Researcher: The target is a bacterial signal transduction histidine kinase dimerisation/phosphoacceptor domain-containing protein.

Target sequence: MKEDSEYELRTLQLEFFGRILAGFTHDLKNHLAIIKESNGLITDMIDMGRITDEALALKLQKITTSIQRRVVQATDMANNLNGFAHRQDTPFSTFQVNDLLAEELTFLRRFSRLREIDLKIELREGLPAIHNNPSMVQYVVFKLYTMALKRVKNRSLLEIISGEQNGGVQITFGLSGEKEDFAKLIDDETMGMIQEALDTLQGRVAELSQAGDAKQVISLIVPSLATKP

Starting binder: SIIRKVIDELFSLMDVLVKVLSRFAPPETVEKAEKKVEKAQKKAKKNPGNSDEELLEIVNELLELAEDIVDAIEDAVEDN

The two are predicted to dock like this:
Amino acid sequence: MKEDSEYELRTLQLEFFGRILAGFTHDLKNHLAIIKESNGLITDMIDMGRITDEALALKLQKITTSIQRRVVQATDMANNLNGFAHRQDTPFSTFQVNDLLAEELTFLRRFSRLREIDLKIELREGLPAIHNNPSMVQYVVFKLYTMALKRVKNRSLLEIISGEQNGGVQITFGLSGEKEDFAKLIDDETMGMIQEALDTLQGRVAELSQAGDAKQVISLIVPSLATKP
Amino acid sequence: SIIRKVIDELFSLMDVLVKVLSRFAPPETVEKAEKKVEKAQKKAKKNPGNSDEELLEIVNELLELAEDIVDAIEDAVEDN
């Protein structure tokens, strides 16, 4: 029974990671395509035999500098994904929640833009590092983020706020919009999945707005653990 | 030269892509990618006085290799 629950949570984590990776590879291919186009322009200039004086040399230098900048950007994306993936390898470790959130939100922003929803991120500086399961925190954040996006209408504001809570971290999702669209922010099935993940983290829901409230809020507390549970 | 700097950055990119690949792909797939990167590194060092045209050919080869590794990452994730 406990092993069945861990298997199901691991399966959901793999599905979550697959969606992040699909977004990453798409964006990376776009960077490589731009680099290939620029490289082709340089090659065409050389093949035409029109290399002349300092003006052409300067133009080639500017294009190659632009290529270098884009490669650095692609490398930074790959490093960010590698760091995100590393959290799957160490299911109990010390980490900064803000670093984890910044990494994950880099890939999740696409969903909010496609629905024309305002996203406000307020990560409080100076939070303590915590000892817990970073990939399970990533999963909970992913489920809340995607479920909140399913519930909003256009021009709604989604806020993600981090703060300190007794040596642990509090993560708050806030949603502002028309009251009737938020009669219940998170359905029962999704809340059940989040609660199972929170149980693994030894965390809890600190605040959950009621249906019909003008603002919909869910706050999660993730403690720092001395030893793996 | 600036082109050589681009080549150096492309090798840095490929090192990270191979690390990502190694998390999902079988060892033989990772080894194949590593050998291709190593071969390209040797080609890039073989003639330090390479012309700009020769260096741009290496850039093009590295871009194709990077795309192949990204495709391999996608394939490996789909198989998991």
């Amino acid at each position: 029974m406990k092993e069945d629950s861990e298997y199901e949570l691991r399966t959901l984590q793999l599905e979550f990671f697959g969606r992040i990776l699909a977004g990453f590879t798409h964006d990376l291919k776009n960077h490589l395509a731009i680099i290939k186009e620029s490289n082709g322009l340089i090659t065409d200039m050389i093949d035409m035999g029109r290399i002349t004086d300092e003006a052409l040399a300067l133009k080639l230098q500017k294009i190659t500098t632009s290529i270098q900048r884009r490669v650095v950007q692609a490398t930074d994306m790959a490093n960010n994904l590698n760091g995100f993936a590393h959290r799957q390898d160490t299911p109990f470790s010390t980490f900064q929640v803000n670093d984890l959130l910044a990494e994950e939100l880099t890939f999740l922003r696409r969903f909010s833009r496609l629905r024309e929803i305002d996203l406000k991120i307020e990560l409080r500086e100076g939070l303590p590092a915590i000892h817990n399961n970073p990939s399970m925190v990533q999963y909970v954040v992913f489920k809340l983020y995607t479920m909140a996006l399913k519930r909003v209408k256009n021009r709604s504001l989604l806020e993600i706020i981090s703060g300190e809570q007794n040596g642990g971290v509090q993560i708050t999702f806030g949603l502002s919009g028309e009251k009737e669209d938020f009669a219940k922010l998170i359905d029962d099935e999704t809340m059940g999945m989040i609660q199972e993940a929170l149980d693994t983290l030894q965390g809890r829901v600190a605040e959950l707005s009621q249906a019909g409230d003008a603002k919909q809020v869910i706050s999660l507390i993730v403690p720092s653990l001395a030893t793996k549970p | 030269s600036i082109i050589r700097k681009v080549i150096d950055e492309l090798f840095s990119l490929m090192d990270v892509l191979v690390k990502v690949l190694s998390r999902f792909a079988p060892p033989e797939t990772v080894e194949k990618a590593e050998k291709k990167v190593e071969k390209a590194q040797k080609k890039a060092k073989k003639n330090p006085g390479n012309s700009d045209e020769e260096l741009l050919e290496i850039v093009n080869e590295l871009l194709e290799l990077a795309e192949d590794i990204v495709d391999a990452i996608e394939d490996a994730v789909e198989d998991n």

Modeller: Every structure and binding effect discussed here is a computational prediction, not a measurement.

Researcher: What does R23->H do in the binder's first helix?

Modeller: It comes out far ahead in the prediction and becomes the current lead. Arginine hydrogen-bonds to target N82 and H86 and forms a salt bridge with D89. Histidine hydrogen-bonds to N82 and D89, and keeps the packing against A85 and H86. Its compact ring may suit this polar patch better than a long, flexible chain. Binder I2 and E9 also pick up target Q68, so the benefit may not be purely local.

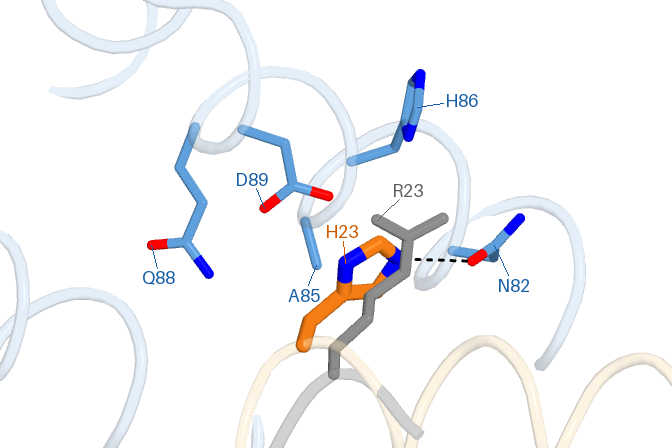
R23->H is shown with the old side chain in gray, the new one in orange, and target N82, A85, H86, Q88 and D89 in blue. These views use one predicted model apiece and draw its polar contacts as dashes; the text follows the consensus of the predictions, so the two can differ.

Researcher: What about L13->A, L56->E, A66->D and E67->R together?

Modeller: They are predicted to impair binding severely, leaving no reliable bound arrangement. In the current lead, binder L13 rests on target A74 and T75, L56 on N39 and I42, and A66 on L32, while E67 pairs with target K36. Shrinking one nonpolar anchor, charging others and reversing a paired charge could all hurt, but their effects cannot be separated.

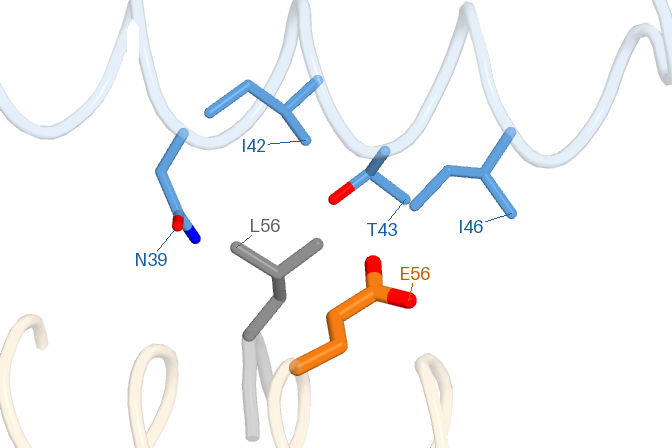
L56->E, laid onto the earlier design's pose, is shown with target N39, I42, T43 and I46.

Researcher: And E74->K alone, in the third helix?

Modeller: Expect a large reduction in affinity. The glutamate forms a salt bridge with target K29, whereas lysine loses it and only grazes target T25. Putting a positive charge near K29 probably turns attraction into repulsion.

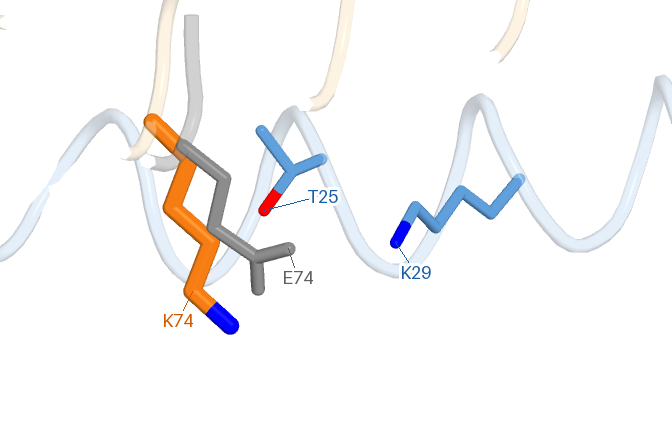
E74->K is shown with target T25 and K29.

Researcher: The next step combines L13->F, D52->S, L63->Y and E67->K. How does it fare?

Modeller: It falls far behind in the prediction. Binder F13 reaches further, adding target L28 and A78, but binder L17 loses its contact with L28. Y63 trades target I35 for L32, K67 gives up the salt bridge to target K36, and position 52 remains marginal. Crowding and the lost charge pair are both plausible causes.

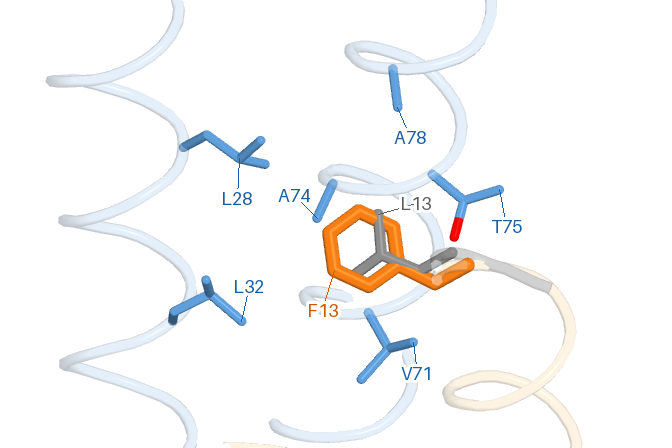
L13->F is shown with target L28, L32, V71, A74, T75 and A78.

Researcher: What happens with V20->L, in the first helix?

Modeller: Predicted binding is greatly impaired. Leucine packs against target L81 and N82, as valine does, and even adds a backbone hydrogen bond to N82. Yet binder L17 loses target L28, and binder E9 loses target Q68. I infer that the longer side chain fits poorly and nudges the helix.

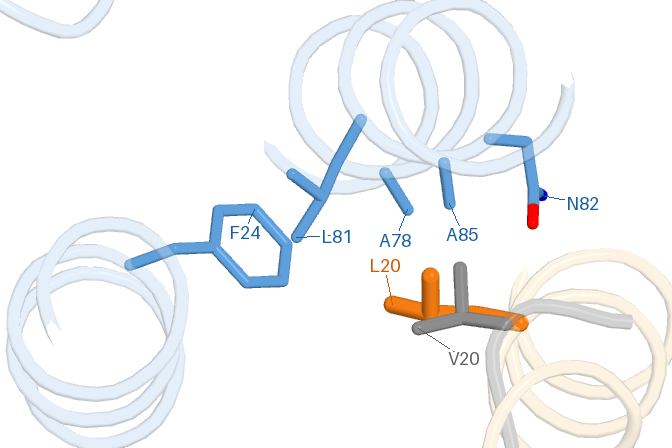
V20->L is shown with target F24, A78, L81, N82 and A85.

Researcher: Suppose the step is L10->F, L13->F, V20->I and I73->M.

Modeller: That set is expected to reduce affinity sharply. Binder F10 stays on target V71 and M73 on L21, while F13 spreads to L28, L32 and A78, and I20 adds A78. Meanwhile binder L17 loses target L28 and binder E67 loses L32. The extra bulk may displace existing packing, though no single mutation can be blamed.

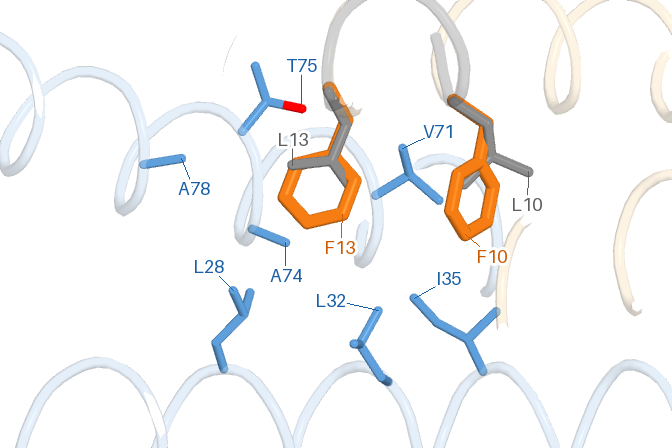
L13->F and L10->F are shown with target L28, L32, I35, V71, A74, T75 and A78.

Researcher: How does V70->T compare?

Modeller: It comes out plainly behind in the prediction. Threonine has nearly valine's shape and touches the same target residues in its third-helix position: T25, L28 and K29. However, it replaces a methyl with a hydroxyl that gains no hydrogen bond to the target. Partly burying that polar group is the likely cost.

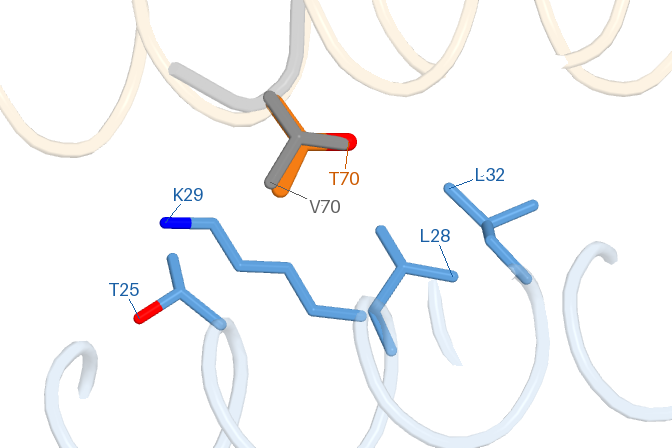
V70->T is shown with target T25, L28, K29 and L32.

Researcher: What of I2->M, V16->F, F24->V and L63->Y?

Modeller: Together they are predicted to impair binding heavily. Binder M2 loses target T65, and the smaller V24 loses A85. F16 gains target T75 as binder L13 loses it. Y63 hydrogen-bonds to the backbone of target L32 and A33 but leaves I35. The new bonds apparently do not make up for the rearranged packing, and the individual contributions are unknown.

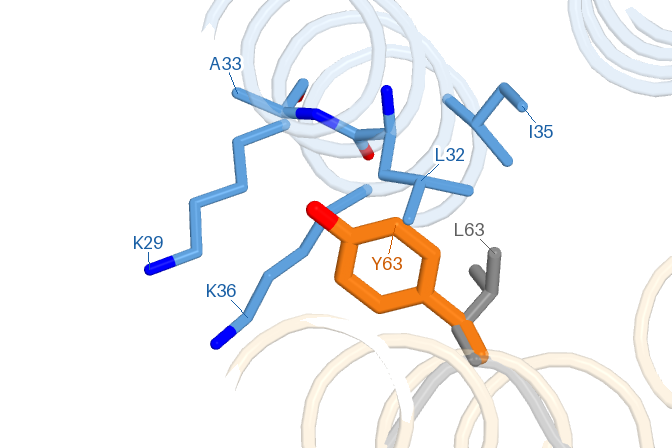
L63->Y is shown with target K29, L32, A33, I35 and K36.

Researcher: What does V20->E do?

Modeller: Affinity is expected to drop greatly. Glutamate keeps target L81 but loses N82, and the binder shifts, with its I2 and V6 slipping off target Q68. A charge beside a leucine is probably unfavorable. Taken with the V20->L result, this suggests the site needs something both small and nonpolar.

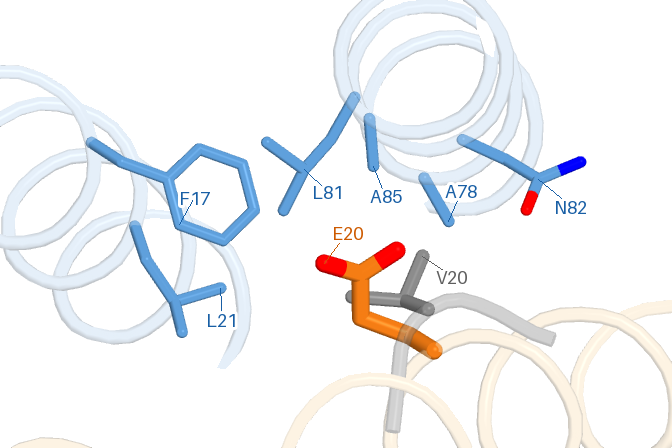
V20->E is shown with target F17, L21, A78, L81, N82 and A85.

Researcher: And L10->W, L13->E, H23->Y and N60->S in one step?

Modeller: The prediction puts this far behind, with no dependable placement of the binder. The set enlarges the side chain on target V71, charges the one on A74 and T75, and replaces the histidine that bonds to N82 and D89. Any of those could matter. Binder N60 has little contact to lose.

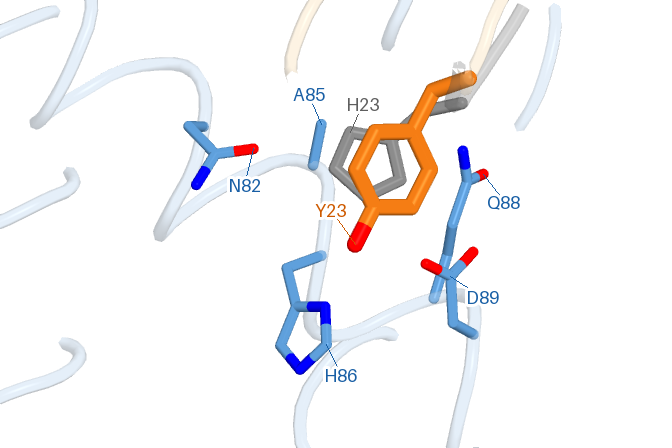
H23->Y, laid onto the earlier design's pose, is shown with target N82, A85, H86, Q88 and D89.

Researcher: What about N60->H by itself?

Modeller: Predicted binding is essentially unchanged, so the current lead stays. Both side chains only brush target K36 and N39 from the third helix, which may explain the tolerance. Binder E9 moves from target Q68 to V71 and V72, and binder L17 loses target L28, so those losses need not be costly in themselves.

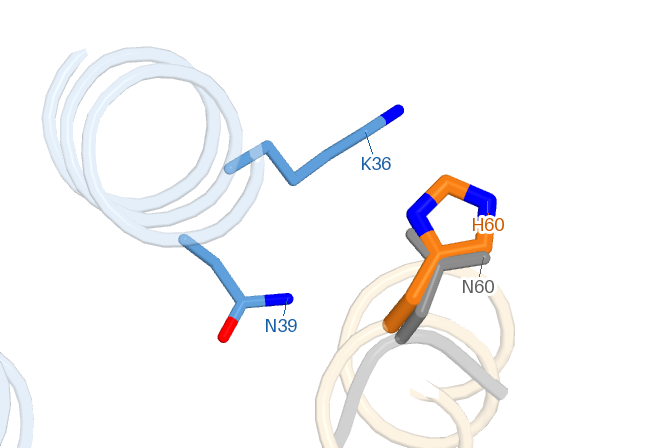
N60->H is shown with target K36 and N39.

Researcher: Next come L13->I, L17->A, V20->E and D71->E.

Modeller: These are expected to reduce affinity drastically, and no credible complex emerges. V20->E is already damaging alone in the prediction. The others reshape the contact with target A74 and T75, trim the side chain on L28, and lengthen the acid paired with K29, but this step cannot tell us their separate effects.

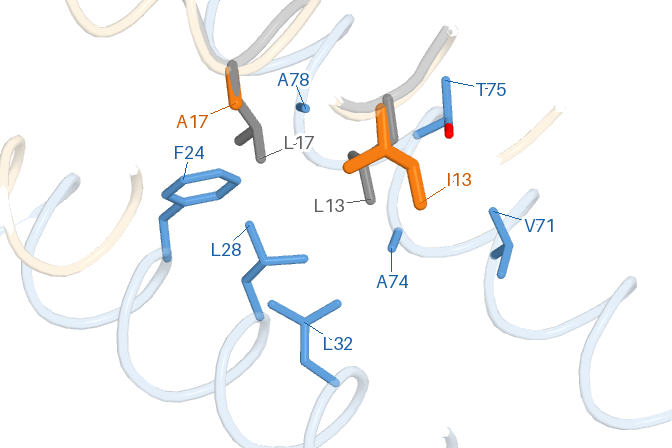
L13->I and L17->A are shown with target F24, L28, L32, V71, A74, T75 and A78.

Researcher: How do E9->H, L10->V, L17->P and L56->F fare?

Modeller: They land far behind in the prediction, again without a trustworthy bound structure. The original residues contact target Q68, V71, L28, and N39 with I42, respectively. Proline is a natural suspect, because it lacks the backbone NH needed in the middle of a helix, but it is not tested alone.

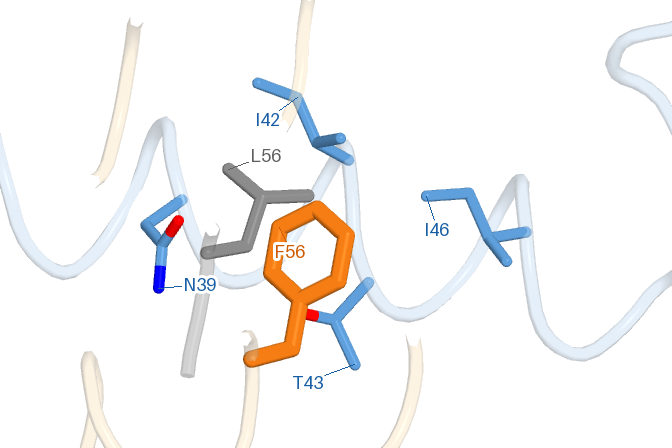
L56->F is shown with target N39, I42, T43 and I46.

Researcher: What about Q41->R, N60->R, L63->V and V77->Q?

Modeller: This combination is predicted to improve binding clearly, and it becomes the current lead. Binder V63 packs on target L32 and K36, where leucine meets I35 and K36. Q77 keeps valine's contact with target L21, R60 only skims N39, and position 41 in the second helix has no consistent target contact either way. The smaller V63 may let the helix sit more comfortably, but the contacts do not settle which mutation helps.

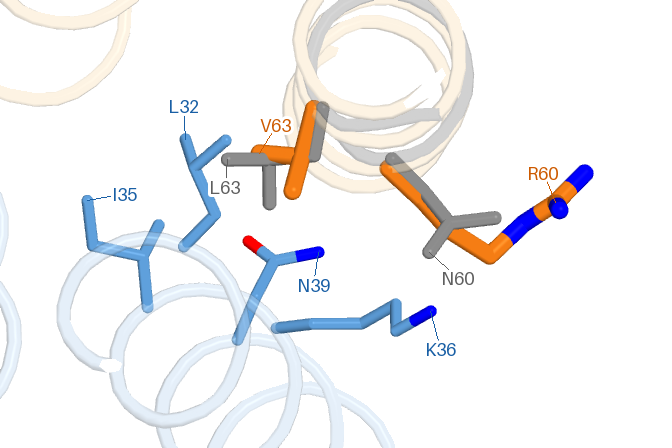
L63->V and N60->R are shown with target L32, I35, K36 and N39.

Researcher: From that design, what does E67->L do?

Modeller: It comes out level in the prediction and is not carried forward. Leucine loses the salt bridge to target K36 but packs against K29 as well as L32. Binder E64 now pairs with K36, which may compensate along with the added packing.

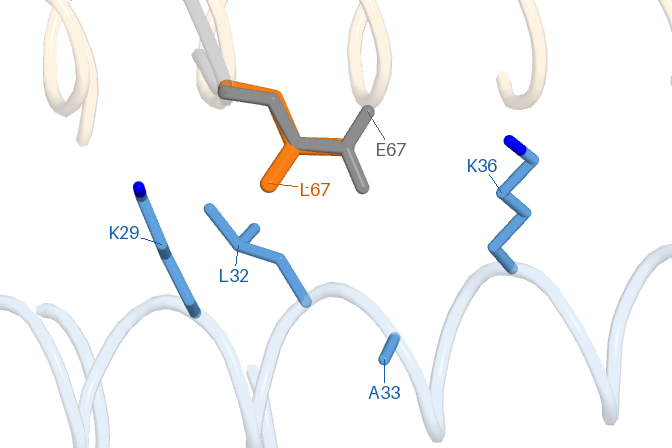
E67->L is shown with target K29, L32, A33 and K36.

Researcher: And D52->M?

Modeller: Expected affinity stays about the same, as does the current lead. Aspartate scarcely reaches target I46, whereas methionine packs against it, and binder L56 gains target T43. A nonpolar partner suits isoleucine, but this spot at the edge of the interface seems to contribute little.

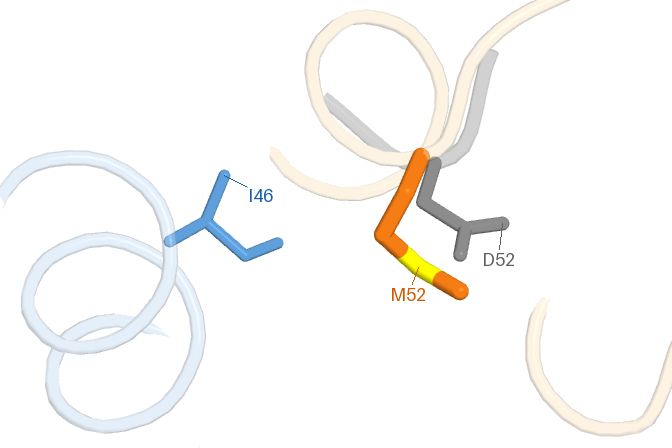
D52->M is shown with target I46.

Researcher: What happens with E9->Q?

Modeller: No real change in binding is predicted, so the glutamate is retained. Glutamine still lies against target Q68 but no longer hydrogen-bonds to it. As with N60->H, that bond looks dispensable, perhaps because water can replace it.

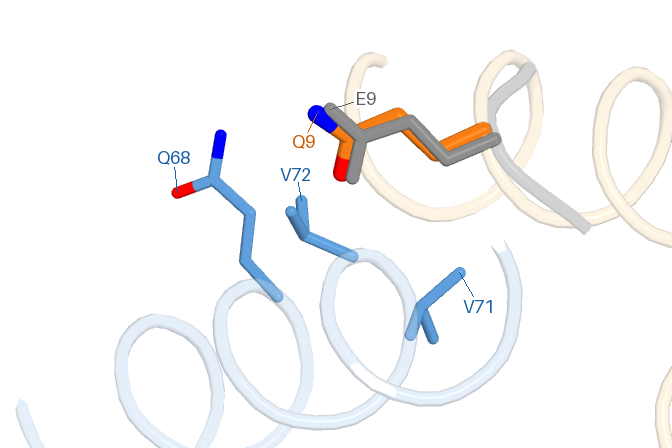
E9->Q is shown with target Q68, V71 and V72.

Researcher: How about I73->L?

Modeller: The prediction is roughly a tie, and the current lead stands. Leucine keeps target L21 and adds target F24, while binder Q77 gains target A22. Binder H23, however, loses its hydrogen bond to target D89. These changes may offset one another, or each may matter little.

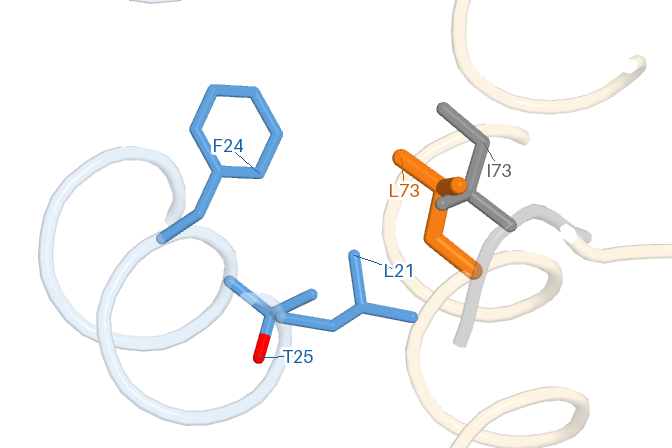
I73->L is shown with target L21, F24 and T25.

Researcher: Which design is best overall?

Modeller: The one carrying R23->H, Q41->R, N60->R, L63->V and V77->Q. It is far ahead of the start in the prediction, with a confidently modelled interface.

Final binder: SIIRKVIDELFSLMDVLVKVLSHFAPPETVEKAEKKVEKARKKAKKNPGNSDEELLEIVRELVELAEDIVDAIEDAQEDN

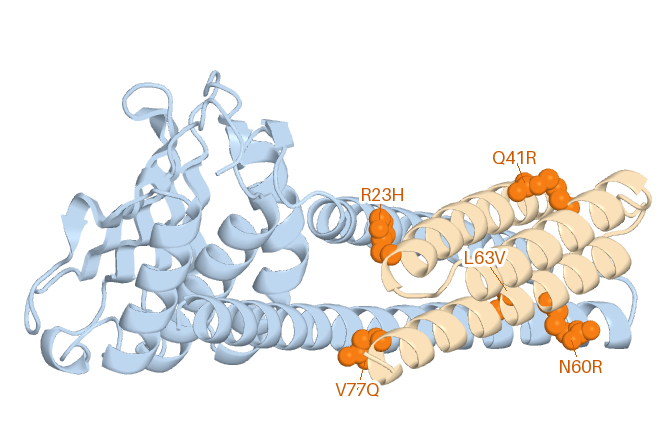
The whole final complex is shown with the target in pale blue, the binder in pale orange, and side chains that differ from the start as orange spheres.

Researcher: So what does this target want from a binder?

Modeller: The predictions favor a closely fitted nonpolar face built from the binder's first and third helices. Binder L10, L13, V16, L17 and F24 cover target V71, A74, A78, L28 and F17, while L56, V63, A66 and I73 meet target I42, L32 and L21. Most of these are changed only in groups, so their individual preferences remain uncertain.

The clearest predicted preferences are valine at binder 20 beside target L81, a nonpolar valine at binder 70 beside target L28, histidine at binder 23 by target N82 and H86, and an acid at binder 74 facing target K29, which also pairs with binder D71. Binder positions 9, 52, 60, 67 and 73 tolerate the single substitutions tried.

The predictions disfavor extra length or charge at binder 20, a hydroxyl at 70, and a positive charge at 74. Combinations that put aromatic bulk at 10, 13 or 63 also fare poorly, even when they add contacts.